Q: The target is the WWE domain of human E3 ubiquitin-protein ligase DTX1: NFYDPSSAPGKGIVWEWENDGGAWTAYDMDICITIQNAYEKQHPWLDLSSLGFCYLIYFNSMSQMNRQTRRRRRLRR

The starting antibody Fv is: VH: QVQLVQSGAEVKKPGASVKVSCKAFGYTFTFYSMHWVRQAPGQGLEWVGWILVRNGDTNYAQKFQGRVTMTRDTSISTAYMELSRLRSDDTAVYYCARPYGFTPALDIWGQGTMVTVSS VL: DIQMTQSPSSVSASVGDRVTIACRASESVGQFLNWYQQRPGKAPQLLIYAADYLYSGVPSRFSGSGSGTDFTLTINSLQPEDFATYYCQQFDITTHTFGGGTKLEIK

In silico complex, binder last:
Amino acid sequence: NFYDPSSAPGKGIVWEWENDGGAWTAYDMDICITIQNAYEKQHPWLDLSSLGFCYLIYFNSMSQMNRQTRRRRRLRR
Amino acid sequence: QVQLVQSGAEVKKPGASVKVSCKAFGYTFTFYSMHWVRQAPGQGLEWVGWILVRNGDTNYAQKFQGRVTMTRDTSISTAYMELSRLRSDDTAVYYCARPYGFTPALDIWGQGTMVTVSS
Amino acid sequence: DIQMTQSPSSVSASVGDRVTIACRASESVGQFLNWYQQRPGKAPQLLIYAADYLYSGVPSRFSGSGSGTDFTLTINSLQPEDFATYYCQQFDITTHTFGGGTKLEIK
Repeated sequence: NFYDPSSAPGKGIVWEWENDGGAWTAYDMDICITIQNAYEKQHPWLDLSSLGFCYLIYFNSMSQMNRQTRRRRRLRR
Repeated sequence: QVQLVQSGAEVKKPGASVKVSCKAFGYTFTFYSMHWVRQAPGQGLEWVGWILVRNGDTNYAQKFQGRVTMTRDTSISTAYMELSRLRSDDTAVYYCARPYGFTPALDIWGQGTMVTVSS
Repeated sequence: DIQMTQSPSSVSASVGDRVTIACRASESVGQFLNWYQQRPGKAPQLLIYAADYLYSGVPSRFSGSGSGTDFTLTINSLQPEDFATYYCQQFDITTHTFGGGTKLEIK
């Protein structure tokens, strides 16, 4: 189920964040699936704390925010 | 149906250990952490800790550090909480609970496991 | 660690009443505050997450508000099934803390 080729990453949908160097870094496959599922359910945000990461994903602004430092980074599909 | 099913009630003597199991149904076990929360008779809720199912990392409330061990077996979609050096004030119902997919609010709870510690 | 203080510890009310329950954090938790309902003999059930988001299937008479350190749960037009104990809970990546609970009793 997690590695189902028909899932979002198996269909080539990859979520990325902009690193400090201005380049785009893909999220790991399990994180991409989680982000894509939340996106498809149209919730305005996703708190990755359930996966042990201190980040909020905001779909309206397409950004990632570190919950501890409040630093924001752009994200894209 | 999404649900969590816990092992049955336990009666233990002081100084013993107890291991409670929590089997997950109806969702992808590795996408979520698992939390453990206890409630002594007539008392409030007390968070014990969580385990990240995907990699086994744990985080325990300070009160339980050194006495609790949380593990999981992903092949059977089961999380475990073991509490050692039991004492009478560990008597409680122990719940496993899964966080909601959007935020760590606990939306699916097991039925609870009564652990009684008595001489 | 962040301490959560609920008030009142108990409240008596009648069906149809409006009830407000408060939760205060010892330091700011932003919006990361949840509310749970627990009926006697049952596991807790999620009511409100992230301060003011109503969990799926929860009746609209329940609402949450607040941010930072001061939060409230409001129940409009109390129903018989609402007599239960209510808990707030803050969370971050490392720790989770429940309030002491507020028992709502029929008058």

Where do they meet?

A: The VH CDR3 lies along the target strand bearing Trp45 and Asp47. VH CDR2 reaches Leu51, while VL covers Trp45 and Arg67. Binder residues are marked VH or VL, unmarked ones are the target's, and numbering is sequential along each chain. All structures and outcomes here are computed predictions, plausible but unverified.

Q: VH p.Phe102Leu would impair recognition of the target. True?

A: True, predicted recognition is severely impaired. The original CDR3 ring rests against Ala38, Lys41 and His43, and its backbone hydrogen-bonds to that of Asp47. The variant cannot be placed reliably, so lost packing is only a possible cause.

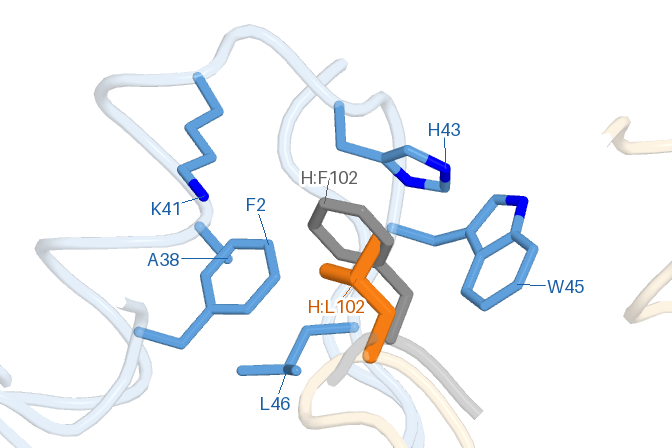
VH p.Phe102Leu, old side chain gray and new orange, with target residues including Ala38, Lys41 and His43 in blue. Here and below, any dashes link polar atoms that lie close in one sampled model; the description keeps to bonds found in a majority of the models.

Q: Is VH p.Arg54Tyr with VL p.Phe91Tyr and p.Ile93His tolerated without loss of affinity?

A: No, predicted affinity falls sharply, and the start remains the incumbent. In CDR2, VH Arg54 forms a salt bridge with Asp30, which tyrosine cannot do. In CDR3, VL Phe91 and VL Ile93 contact Arg67 and Cys54, respectively. The new pose is uncertain, and no single substitution can be blamed.

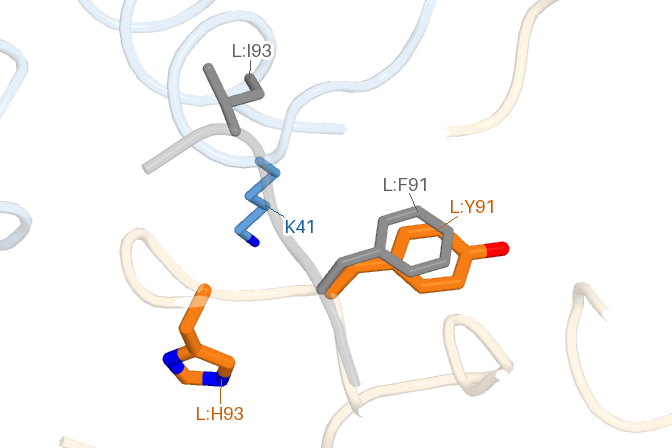
VL p.Ile93His and p.Phe91Tyr near target Lys41, with the old binder overlaid on the new pose.

Q: Could VL p.Phe91Tyr alone weaken the interaction?

A: Unlikely; it is predicted to strengthen it, and becomes the incumbent. Tyrosine keeps the packing against Arg67, a favorable partner for aromatic rings, and adds a backbone hydrogen bond to it. VL Tyr49 also gains packing against His43. The contacts show no direct role for the added hydroxyl.

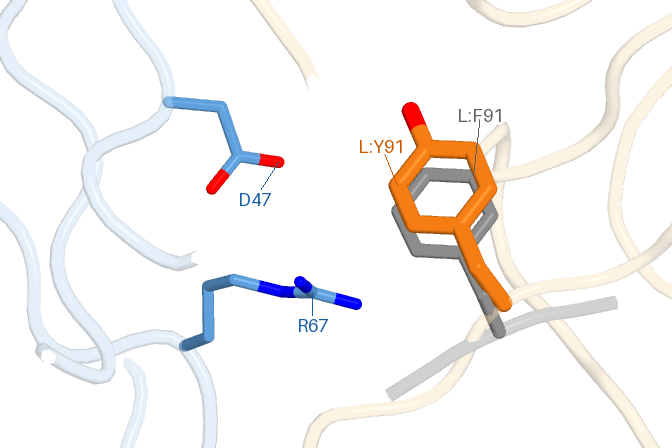
VL p.Phe91Tyr with target Asp47 and Arg67.

Q: Does VH p.Thr28Val make this a weaker binder?

A: Not weaker; slightly stronger in the prediction, so it is kept. In the incumbent, this CDR1 threonine has no stable contact. Valine, with a methyl replacing the hydroxyl, only grazes Asn1, and VL Tyr49 loses its His43 packing. These contacts do not explain the gain.

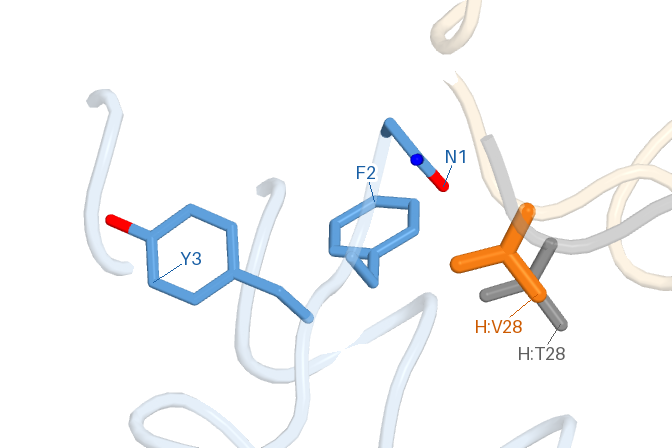
VH p.Thr28Val with target Asn1, Phe2 and Tyr3.

Q: Tell me whether the VH p.Phe31Arg variant gains or loses affinity.

A: It loses predicted affinity and is dropped. This CDR1 position trades packing against Ile33 for a salt bridge with Asp4. Even with new contacts elsewhere, to Ser49 and Ser50, a charge pair competing with water may not repay the lost hydrophobic contact.

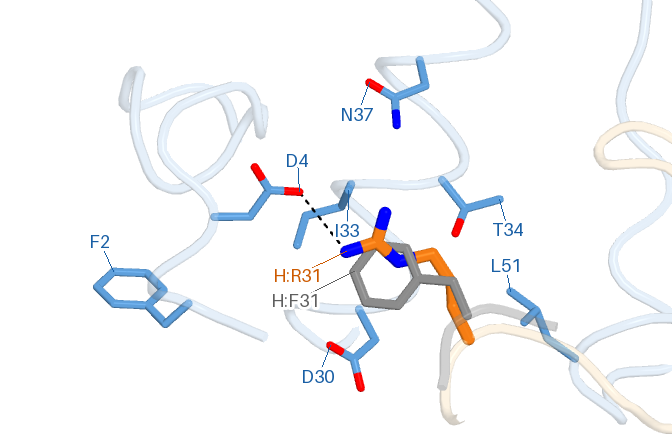
VH p.Phe31Arg with target Asp4, Asp30, Ile33 and Leu51.

Q: VH p.Gly101Val would impair recognition. True?

A: Not true; modelled recognition improves slightly, and valine is carried forward. Both residues merely brush Leu46, so the contacts offer no explanation. Valine might help by restricting the flexibility of CDR3.

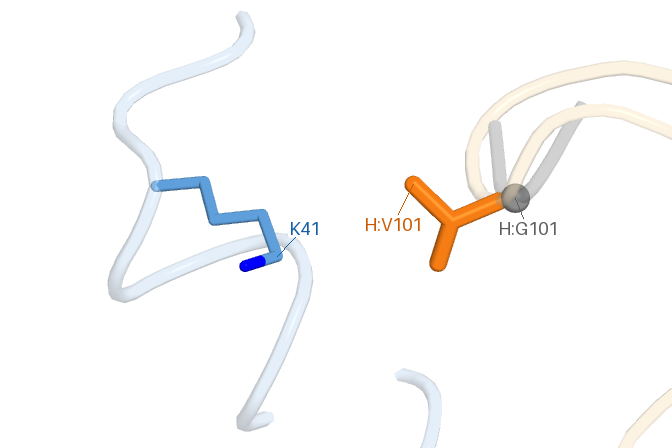
VH p.Gly101Val with target Lys41.

Q: Is VH p.Phe102Leu tolerated on this incumbent?

A: No, affinity is predicted to fall, so phenylalanine stays. Leucine keeps His43 and the Asp47 backbone bond but exchanges Ala38 and Lys41 for Phe2 and Tyr3. VL Tyr49 loses its hydrogen bond to His43, and VH Phe31 changes partners, suggesting a less favorable seating.

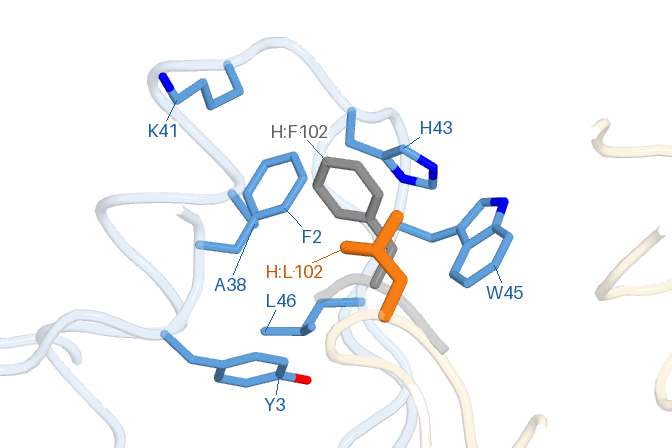
VH p.Phe102Leu with target Phe2, Tyr3, Ala38, Lys41 and His43.

Q: Could VH p.Leu52Ile weaken the interaction?

A: Unlikely; a slight strengthening is expected, and it joins the incumbent. Both isomers sit in CDR2 against Leu51 and Gly52. Branching nearer the backbone may fit better, though the unchanged contacts cannot show that.

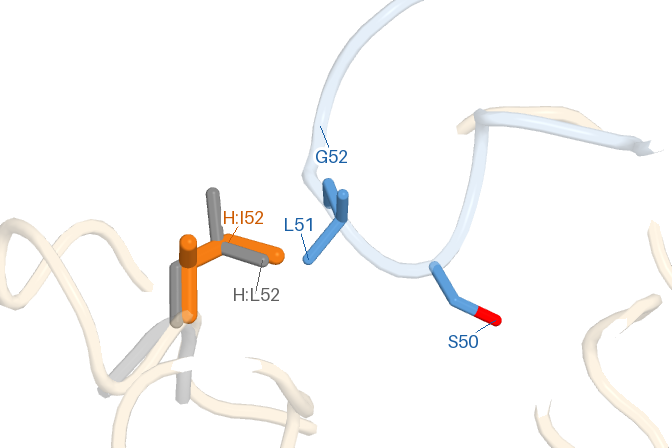
VH p.Leu52Ile with target Ser50, Leu51 and Gly52.

Q: Do VH p.Val101Gly and p.Phe102Tyr with VL p.Ile93Val make a weaker binder?

A: Yes, a weaker one is predicted, and the incumbent stands. VH Gly101 makes only glancing contacts, while VH Tyr102 trades Lys41 for Phe2. The shorter VL Val93 gives up packing against Cys54, Arg67 and Gln68. Looser packing and a more flexible loop could both contribute.

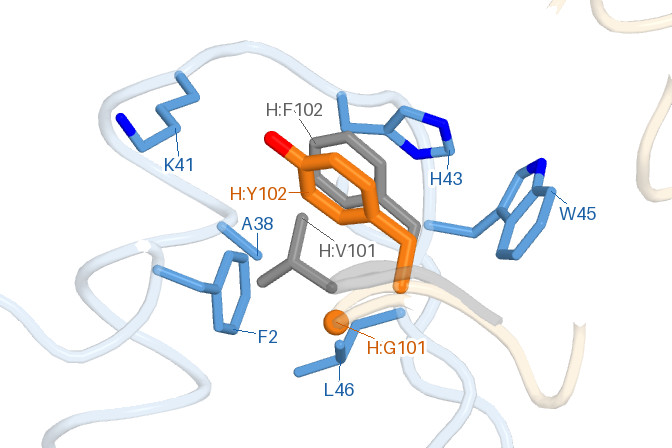
VH p.Phe102Tyr and p.Val101Gly with target Phe2, Ala38, Lys41 and His43.

Q: Tell me whether combining VH p.Tyr32Ile, p.Arg54Asp and p.Phe102Trp gains or loses affinity.

A: It loses heavily in computed affinity and is discarded. VH Ile32 in CDR1 meets Phe2 and Ser50, where tyrosine only skimmed Leu51, and VH Trp102 adds Trp45. However, VH Asp54 loses arginine's light contacts with Asp30, Leu51 and Phe53. Repulsion from Asp30 is plausible, but this variant does not isolate it.

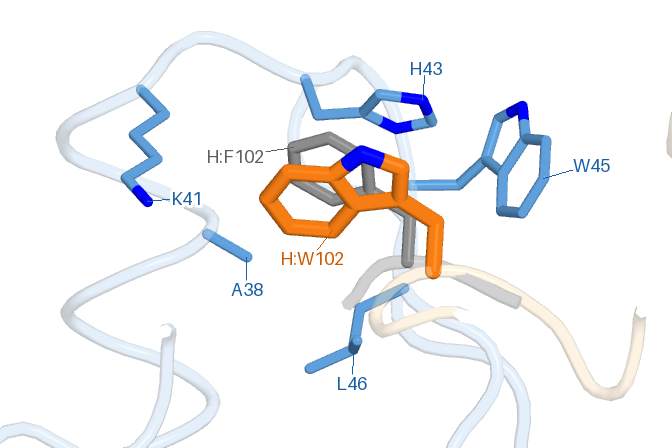
VH p.Phe102Trp with target Ala38, Lys41, His43 and Trp45.

Q: VH p.Phe31Ile with VL p.Tyr53Phe and p.Ile93Asn would impair recognition. True?

A: Probably true, though the prediction leaves doubt; the incumbent stays. VH Ile31 contacts Tyr3 and Leu51 instead of Ile33. In CDR2, VL Phe53 still lies against Trp45 and adds Pro44, but lacks tyrosine's hydrogen bond to Trp45. Polar VL Asn93 loses hold of Cys54, Arg67 and Gln68, which may be the costlier change.

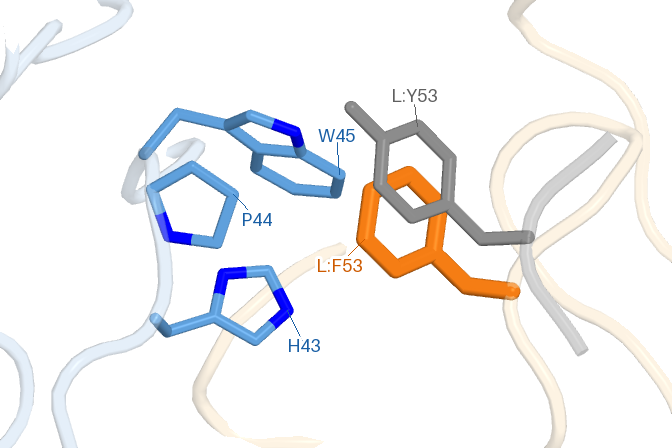
VL p.Tyr53Phe with target His43, Pro44 and Trp45.

Q: Are VH p.Phe31Lys, p.Phe102Tyr and p.Thr103Val tolerated together?

A: No, modelled affinity drops, and none is kept. VH Lys31 leaves Ile33, hydrogen-bonds to Thr34 and touches Leu51. In CDR3, VH Tyr102 adds Leu46 and VH Val103 adds Asp47. Losses elsewhere may outweigh these gains: VH Ile52 leaves Leu51, VL Ile93 leaves Cys54, and VL Tyr53 loses its Trp45 hydrogen bond.

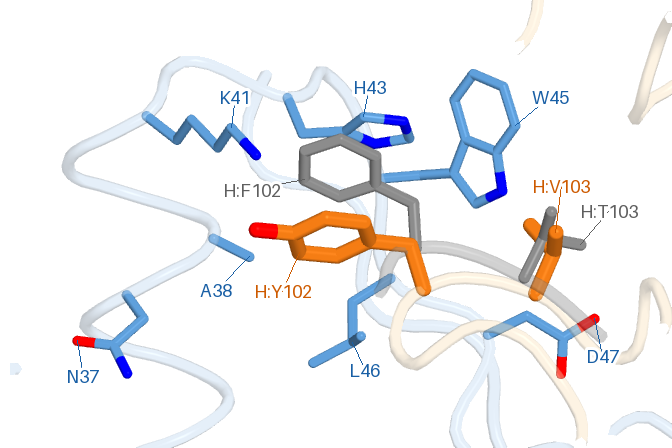
VH p.Phe102Tyr and p.Thr103Val with target His43, Trp45, Leu46 and Asp47.

Q: Could VH p.Phe102Leu and p.Thr103Ala with VL p.Tyr53Phe weaken the interaction?

A: Unlikely; they are predicted to strengthen it, and all enter the incumbent. VH Leu102 releases Ala38 and Lys41 but keeps His43 and the Asp47 backbone bond, while VH Ala103 retains Trp45. VL Phe53 gives up its hydrogen bond and spreads across His43, Pro44 and Trp45. Since leucine alone fares poorly, its effect seems to depend on the accompanying residues.

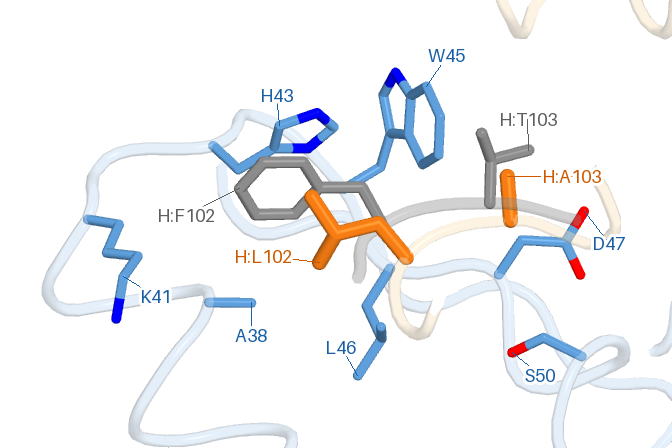
VH p.Phe102Leu and p.Thr103Ala with target His43, Trp45 and Asp47.

Q: Do VH p.Phe31Leu, p.Ser33Val and p.Ala103Ser make a weaker binder?

A: Not weaker; slightly stronger by prediction, and all are kept. VH Leu31 retains Tyr3 and Leu51 but leaves Asp30. VH Val33 in CDR1 preserves a backbone bond with Ser50, replacing serine's side-chain hydrogen bond with packing against Ser50 and Leu51. VH Ser103 keeps Trp45 and adds a backbone bond to Ser50, as VH Val101 loses one. Better nonpolar cover of Leu51 may help, though the effects cannot be separated.

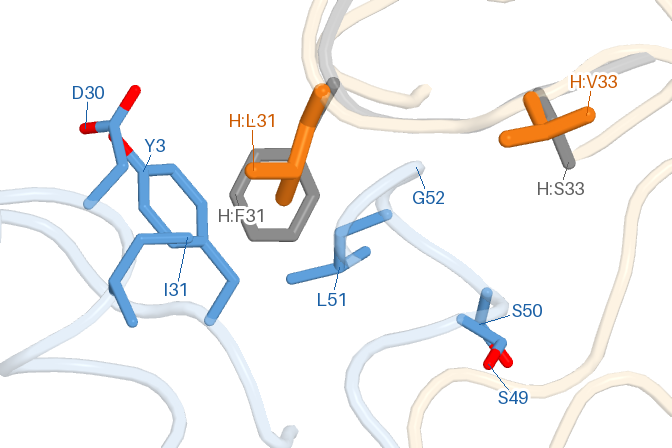
VH p.Phe31Leu and p.Ser33Val with target Tyr3, Asp30, Ser50 and Leu51.

Q: Which design is best overall?

A: This incumbent, predicted to be far better than the start, with moderate confidence in its interface: VH: QVQLVQSGAEVKKPGASVKVSCKAFGYVFTLYVMHWVRQAPGQGLEWVGWIIVRNGDTNYAQKFQGRVTMTRDTSISTAYMELSRLRSDDTAVYYCARPYVLSPALDIWGQGTMVTVSS VL: DIQMTQSPSSVSASVGDRVTIACRASESVGQFLNWYQQRPGKAPQLLIYAADFLYSGVPSRFSGSGSGTDFTLTINSLQPEDFATYYCQQYDITTHTFGGGTKLEIK

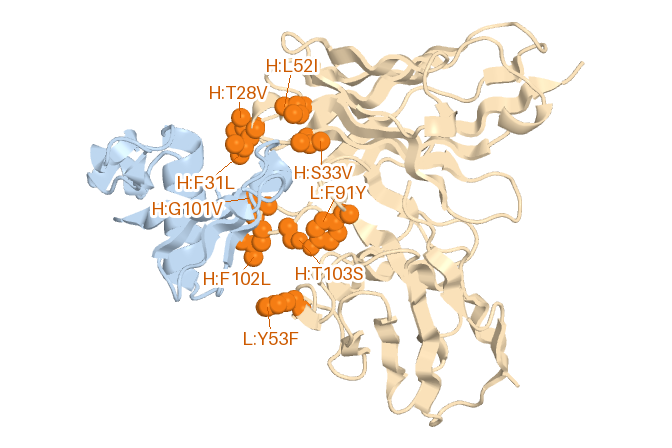
The final complex, target pale blue and binder pale orange, with side chains that differ from the start as orange spheres.

Q: What does this target want from a binder?

A: The predictions favor aromatic rings at VL Tyr49 and VL Phe53 around His43 and Trp45, and at VL Phe32 and VL Tyr91 against Arg67. VL Tyr91 has the clearest individual support. Around Ser50 to Gly52, they favor nonpolar VH Leu31, VH Val33 and VH Ile52, with VH Arg54 hydrogen-bonding to the target backbone. VH Val28 and VH Val101 each help slightly.

The backbone bond from VH position 102 to Asp47 persists across the side chains that can be placed. Leucine is favored there only in company with a small residue at VH 103 and with VL Phe53.

The predictions disfavor that leucine alone, and arginine at VH 31. More tentatively, since the evidence comes from combined substitutions, they argue against replacing VH Arg54, putting lysine at VH 31, putting tyrosine or tryptophan at VH 102, and making VL Ile93 shorter or polar.